Engineer: The target is a hemerythrin domain-containing protein from unclassified Minwuia, possibly just one domain of it: MTAQMTAEADSESSFRAEHDLIRAVCDRLEAIADALPVVPRRESFSELITLLQFGIPAHCRHEEAALKEALGRSKEGQAWLRQAAGLIIEEHHDNETIMLELAEALEEYGTRQDPARADALGYLIRHFFSQMRRHMAWEDQVIAELRLIRR

The starting binder is a nanobody, numbered sequentially along its chain: QVQLVESGGGSVQAGGSLRLSCAASGNKYPLIAMGWFRQGPGKEREGVASILSINGTTYYTDSVKGRFTISQDNAKNTIYLQMNSLKPEDTAMYFCAGNYALVGRYLDRSSMDYWGRGTQVTVSS

Computed backbone of the complex, before any changes:
Amino acid sequence: MTAQMTAEADSESSFRAEHDLIRAVCDRLEAIADALPVVPRRESFSELITLLQFGIPAHCRHEEAALKEALGRSKEGQAWLRQAAGLIIEEHHDNETIMLELAEALEEYGTRQDPARADALGYLIRHFFSQMRRHMAWEDQVIAELRLIRR
Amino acid sequence: QVQLVESGGGSVQAGGSLRLSCAASGNKYPLIAMGWFRQGPGKEREGVASILSINGTTYYTDSVKGRFTISQDNAKNTIYLQMNSLKPEDTAMYFCAGNYALVGRYLDRSSMDYWGRGTQVTVSS
Repeated sequence: MTAQMTAEADSESSFRAEHDLIRAVCDRLEAIADALPVVPRRESFSELITLLQFGIPAHCRHEEAALKEALGRSKEGQAWLRQAAGLIIEEHHDNETIMLELAEALEEYGTRQDPARADALGYLIRHFFSQMRRHMAWEDQVIAELRLIRR
Repeated sequence: QVQLVESGGGSVQAGGSLRLSCAASGNKYPLIAMGWFRQGPGKEREGVASILSINGTTYYTDSVKGRFTISQDNAKNTIYLQMNSLKPEDTAMYFCAGNYALVGRYLDRSSMDYWGRGTQVTVSS
């Protein structure tokens, strides 16, 4: 077992753990949407805003870097892997646009708590977690296939 | 700029207890992960315990499981490390660390972006 193989196995395990955390974020957002216009007094949007603005984008960069490295190491080049990487990057861009909108809406609602804006916030939350759940399900398959090829 | 300030270090007899604190400041948004690392004499810095703010998930290195407990306050700007049943091999400089990213393993030093200056823990026989 070389350090390279151990590092790659740790990377796949890291992505699964990262996806589980993002699923927990989606679950928390779903609970918030279900409770709107009410926001529990102990709930703070600051953590969610941090995750949307910094945490999840960093995860996306991590995945993109791993895909780029896998493509660079394989001179055989897999057409499906290049196409999958392109789709993943496109979906990351789309998701990050939604995340910026959601972070702004959460900051605004957390500041003013205007009940008239609760429906719009709820719709945006549900759009985000539905899209993110679908995206991660697809990525999990791509990551699993990548490991099979590297064996 | 995020600053992490540790406190609570000191000297204690084997079998004793200490409680470390780490306060974060200078950040507009709370850190997503915070944790404790340590560096003993002649050793590499190693992860001890970490906590994730989003769901309270904790991680512990095997040598401290059952003896050390990481926790955070309600504001999530401060973490604590309760160290019980201390052993001489726990002697080390203890560092607080944190990041904003959902990347890597949270007991791996390479996953942390911000570091405190450290607090010394010395456990005598």

All outcomes here are predictions drawn from computed structures of the complex, not measurements.

The first trial combines P30->H in CDR1, N55->L in CDR2 and L102->S in CDR3. What happens?

Analyst: The modelled interaction gets much weaker, so the starting sequence remains the working design. Binder P30 rested on target S46 and E47, while binder N55 only grazed target L21. Binder L102 lay against the target's L21, I22, L51 and G55, and the variant has no reliable placement. Putting a small polar serine in that greasy patch is a plausible cause, but the three edits can't be separated.

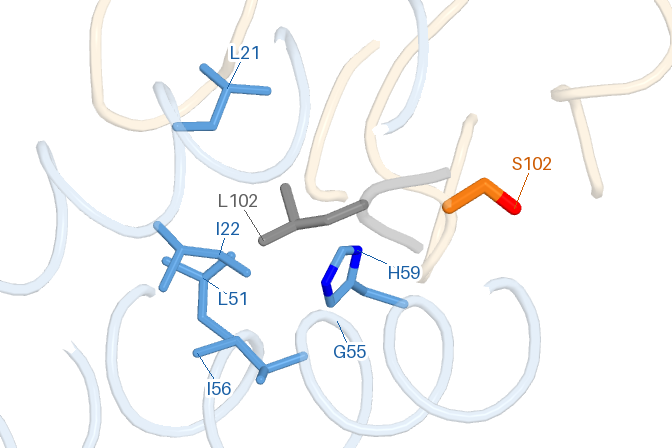
L102->S is shown near target L21, I22, L51 and G55, with the variant laid onto the earlier pose, the old side chain gray, the new one orange and target residues blue. Dashes in these pictures mark polar contacts in a single prediction; the discussion ignores those that don't recur across predictions.

Engineer: What about A101->E, in CDR3?

Analyst: It weakens the modelled interaction and is set aside. The alanine lightly touched target G55 and A58. Neither offers a partner for a charge, but with no dependable pose for the variant, the cause is uncertain.

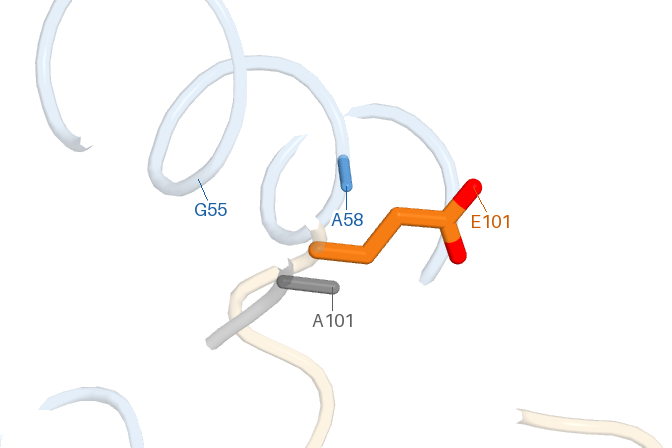
A101->E is shown beside target G55 and A58.

Engineer: And Y29->F, in CDR1?

Analyst: The modelled interaction is weaker, and the tyrosine stays. It lay against target I49 and T50, whereas the variant can't be placed with confidence. Phenylalanine lacks only the hydroxyl, which suggests that group matters, although the starting contacts don't show why.

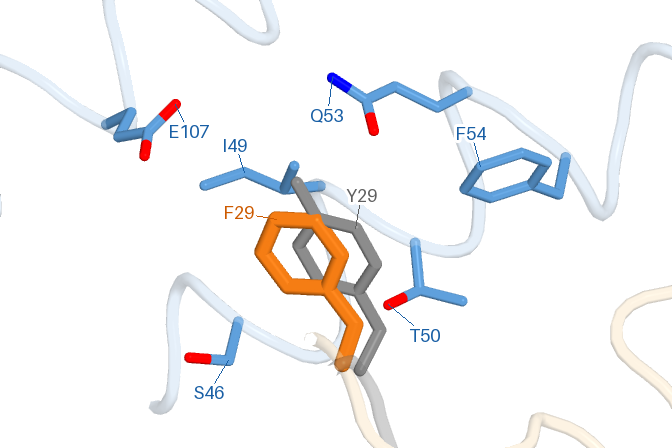
Y29->F is shown with target residues including I49, T50 and E107.

Engineer: Next come K28->R in CDR1, with L52->Y and S53->H in CDR2.

Analyst: Together they make the modelled interaction far weaker, and none is kept. Binder K28 just brushed target E107, binder L52 leaned on target L21, and binder S53 hydrogen-bonded to target E47. No convincing pose emerges afterward. Two new rings side by side may crowd CDR2, though no single edit can be blamed.

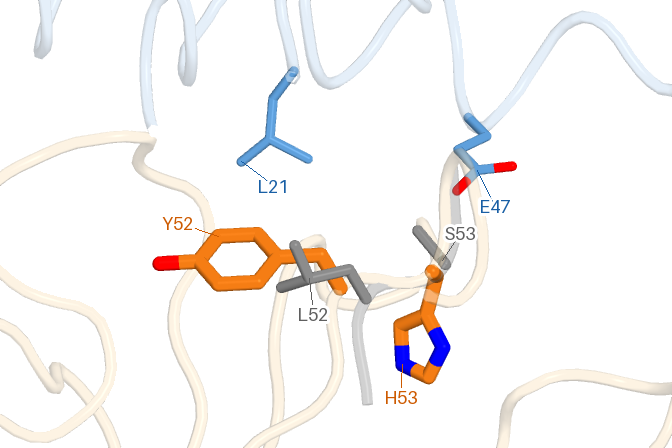
L52->Y and S53->H are shown with target L21 and E47.

Engineer: How does Y29->K fare?

Analyst: There is a large drop in the modelled interaction, so the working design is unchanged. The ring that covered target I49 and T50 becomes a flexible, charged chain, and the pose is uncertain. Since phenylalanine cost less, I infer that both the ring and its hydroxyl contribute.

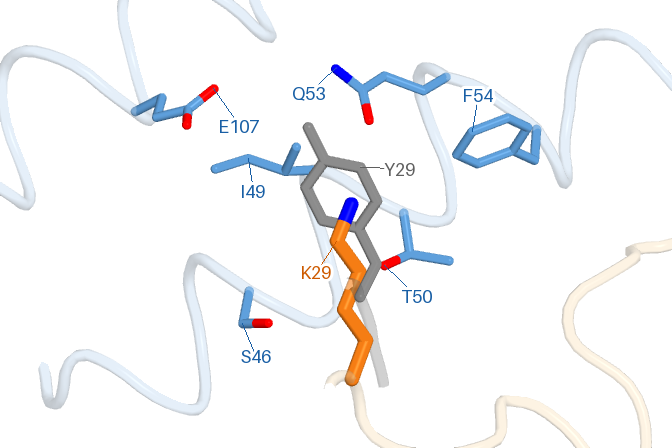
Y29->K is shown with target residues including I49, T50 and F54.

Engineer: What does Y100->V do in CDR3?

Analyst: The modelled interaction weakens, and the edit is dropped. The tyrosine sat against target T50 and F54 and made a backbone hydrogen bond with target G55. Valine merely grazes that glycine, probably being too short to replace the ring. Binder Y29 also loses target I49, and binder I54 loses target L51. Binder R105 gains target S14, but binder K76 comes near the like-charged target R28.

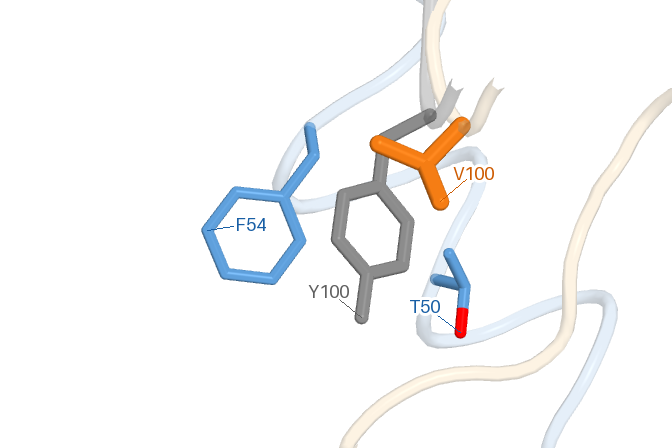
Y100->V is shown beside target T50 and F54.

Engineer: Suppose I54->F in CDR2 is paired with A101->E.

Analyst: The modelled interaction gets stronger, and this becomes the working design. Binder I54 touched target V25, E47 and L51. The phenylalanine lies against target A24, V25 and L51, and its backbone hydrogen bond shifts from target E47 to R28. Binder E101 settles on target A58. Binder N74 takes over from S53 in bonding to target E47, while binder Y100 and L102 lose their backbone bonds to target G55.

Because A101->E was unfavorable alone, the ring spreading over a nonpolar helix face is the likelier source of the gain, though I54->F is never tried separately.

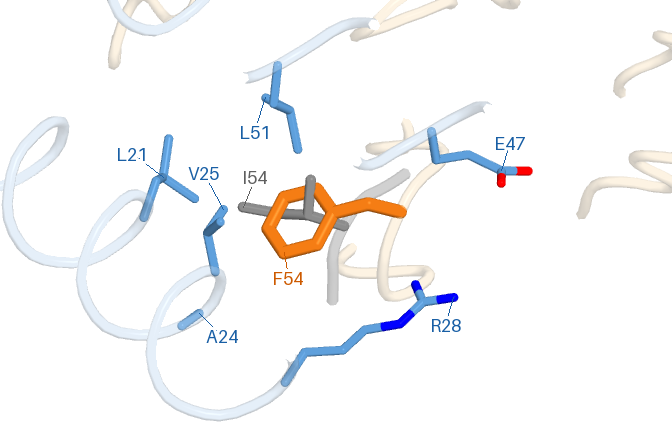
I54->F is shown among target L21, A24, V25, R28, E47 and L51.

Engineer: On that background, what about I32->V in CDR1?

Analyst: It strengthens the modelled interaction and is carried forward. Isoleucine touched target T50 and L51, and valine keeps only L51. Binder Y100 and L102 regain their backbone bonds with target G55, while binder F54 loses its bond to target R28. Removing one carbon may give CDR3 room to seat against the helix.

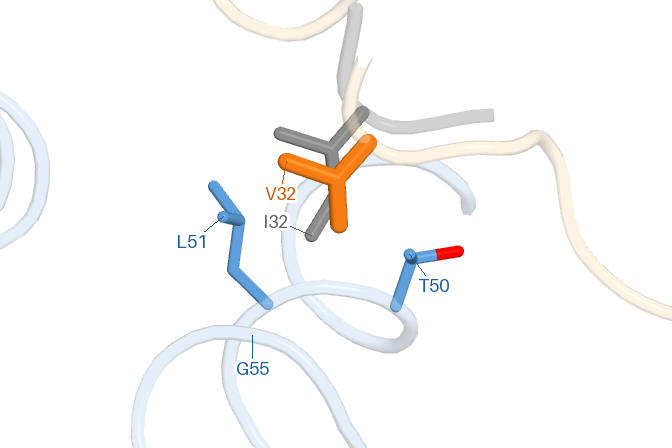
I32->V is shown near target T50, L51 and G55.

Engineer: Now take N55->L in CDR2, with Y100->F and V103->T in CDR3.

Analyst: The modelled interaction is stronger, so all three join the working design. Where asparagine only skimmed target L21, binder L55 packs against L21 and A24, a reasonable match for leucine. Binder F100 still covers target T50 and F54, though without the backbone bond to target G55. Binder T103, like the valine, scarcely reaches target E18 and H62.

Elsewhere, binder V32 reaches target T50, binder S53 replaces N74 at target E47, and binder Y106 hydrogen-bonds to target E18. Binder L102 loses target I22 and its bond to target G55. The credit belongs to the set, but N55->L is evidently tolerable here, despite its part in the first trial.

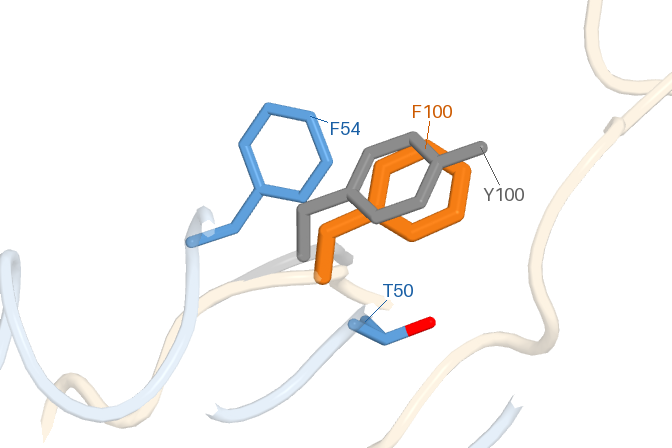
Y100->F is shown beside target T50 and F54.

Engineer: What comes of E101->M, L102->F and R105->K, all in CDR3?

Analyst: The modelled interaction weakens sharply, and they are discarded. Binder E101 had rested on target A58, binder L102 on target L21, L51 and G55, and binder R105 faintly on target S14. The variant has no trustworthy pose. A ring may not fit the leucine's niche, but the other edits could contribute too.

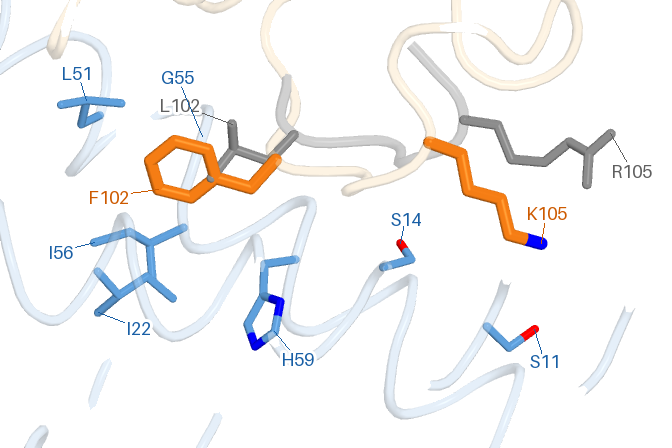
L102->F and R105->K are shown with target residues including S14, I22, L51 and G55.

Engineer: And Y29->R together with L102->P and T103->E?

Analyst: The modelled interaction is much weaker, leaving the working design as it is. The nanobody docks differently. Binder Y29 had packed against target S46 and I49 and hydrogen-bonded to target E107, which suggests a use for its hydroxyl. The arginine just brushes target F54. Binder P102 leaves the leucine's patch for target A58 and R61, and binder 103 swaps faint contact with target E18 and H62 for equally faint contact with R61 and A65. Losing two anchors at once may explain the shift.

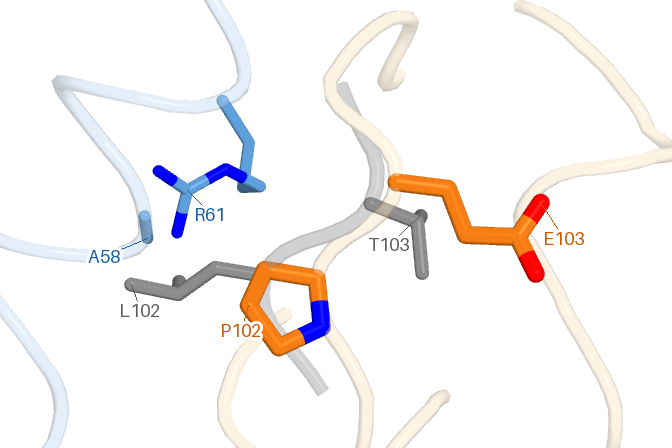
L102->P and T103->E are shown with target A58 and R61, the old binder laid onto the new pose.

Engineer: What about L102->I by itself?

Analyst: It greatly weakens the modelled interaction, so leucine stays. The new contacts at that position don't explain this: isoleucine keeps target L21, L51 and G55, adds E18, I56 and H59, and makes a backbone bond with G55. However, binder V32 loses target T50, binder L52 loses target L21, and binder F54 loses its packing on target E47, even as binder N74 bonds to E47. Branching nearer the backbone may push the other loops out of place.

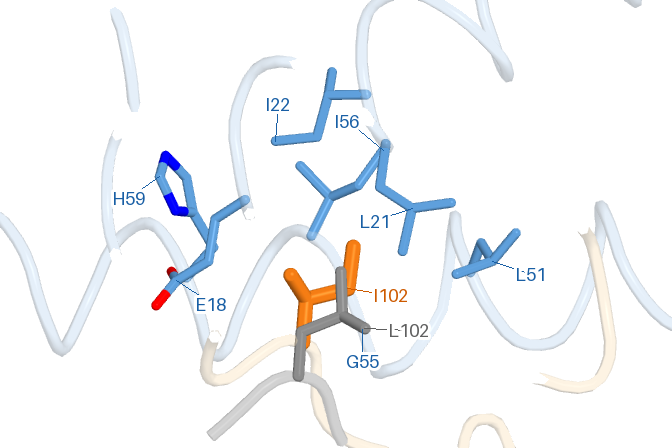
L102->I is shown among target residues including L21, L51, G55, I56 and H59.

Engineer: How does A33->V in CDR1 turn out?

Analyst: The modelled interaction gains strength, and the valine enters the working design. Neither residue touches the target consistently. Yet binder E101 now reaches target F54, and binder L102 makes a backbone bond with target H59. The effect looks indirect, perhaps through firmer support for CDR3 inside the nanobody.

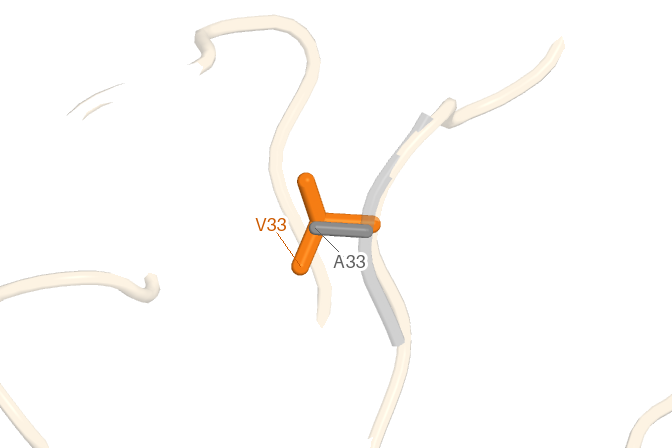
A33->V is shown with no target residue close enough to be drawn.

Engineer: What follows from S53->R in CDR2?

Analyst: The modelled interaction is essentially unchanged, and serine is retained. Its hydrogen bond to target E47 gives way to a glancing contact from arginine. Opposite charges don't guarantee a salt bridge, and this particular bond seems dispensable.

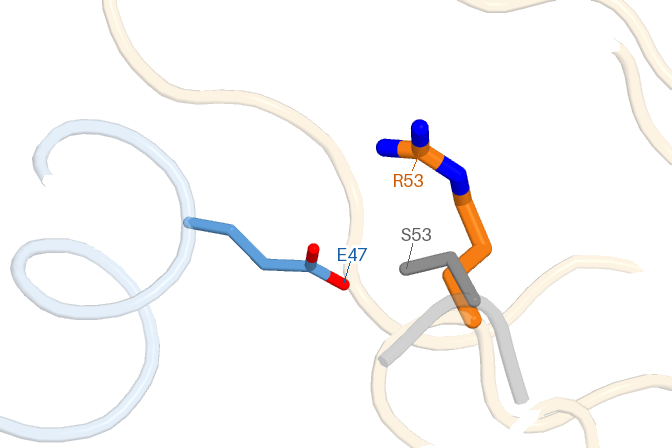
S53->R is shown beside target E47.

Engineer: And Y29->Q, S53->K and G104->E, one in each loop?

Analyst: The modelled interaction becomes far weaker, and none is adopted. Binder Y29 lay on target I49, binder S53 bonded to target E47, and the backbone of binder G104 bonded to target E18. The variant's placement is unresolved. Glutamate might crowd or repel target E18, but losing the tyrosine could be enough, given the earlier edits there.

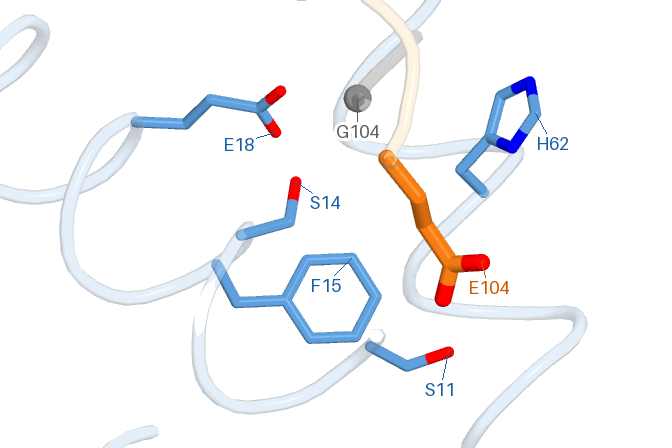
G104->E is shown near target S14, F15, E18 and H62, with the variant laid onto the earlier pose.

Engineer: Which design is best overall?

Analyst: The one carrying I32->V, A33->V, I54->F, N55->L, Y100->F, A101->E and V103->T. Its modelled interaction is much stronger than the starting design's, and its interface is confidently predicted.

Its sequence is: QVQLVESGGGSVQAGGSLRLSCAASGNKYPLVVMGWFRQGPGKEREGVASILSFLGTTYYTDSVKGRFTISQDNAKNTIYLQMNSLKPEDTAMYFCAGNFELTGRYLDRSSMDYWGRGTQVTVSS

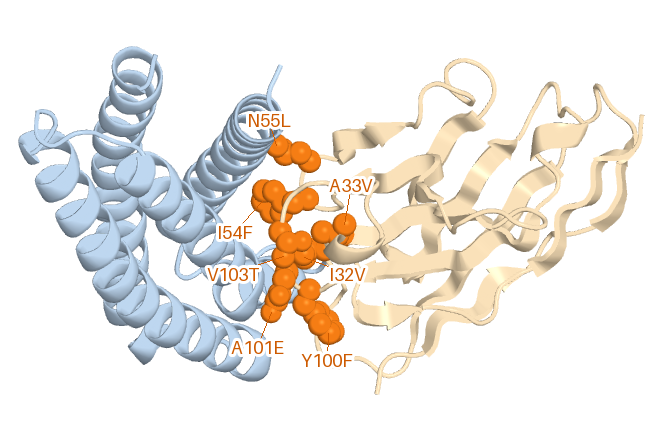
The whole final complex is shown with the target pale blue, the binder pale orange and the side chains that differ from the start as orange spheres.

Engineer: So what does this target want from a binder?

Analyst: The predictions favor shape-matched nonpolar side chains on its helices. Binder F54 spreads across target L21, A24, V25, R28, E47, L48 and L51, with binder L52 and L55 also covering target L21. Leucine at binder 102 fits against target L21, L51 and G55. An aromatic ring at binder 100 covers target T50 and F54, and tyrosine at binder 29 rests on target I49. Valine suits binder 32 at the interface and binder 33 behind it.

Polar contacts complete the modelled site. The backbones of binder F100 and L102 bond to target G55 and H59 respectively, binder G104 and Y106 bond to target E18, and binder R105 forms a salt bridge with target D10.

The predictions argue against replacing binder Y29 or L102, even with close relatives, and against shrinking binder 100 to valine. Added charge offers no clear benefit: arginine at binder 53 makes no real difference, and glutamate at binder 101 is accepted only alongside phenylalanine at binder 54.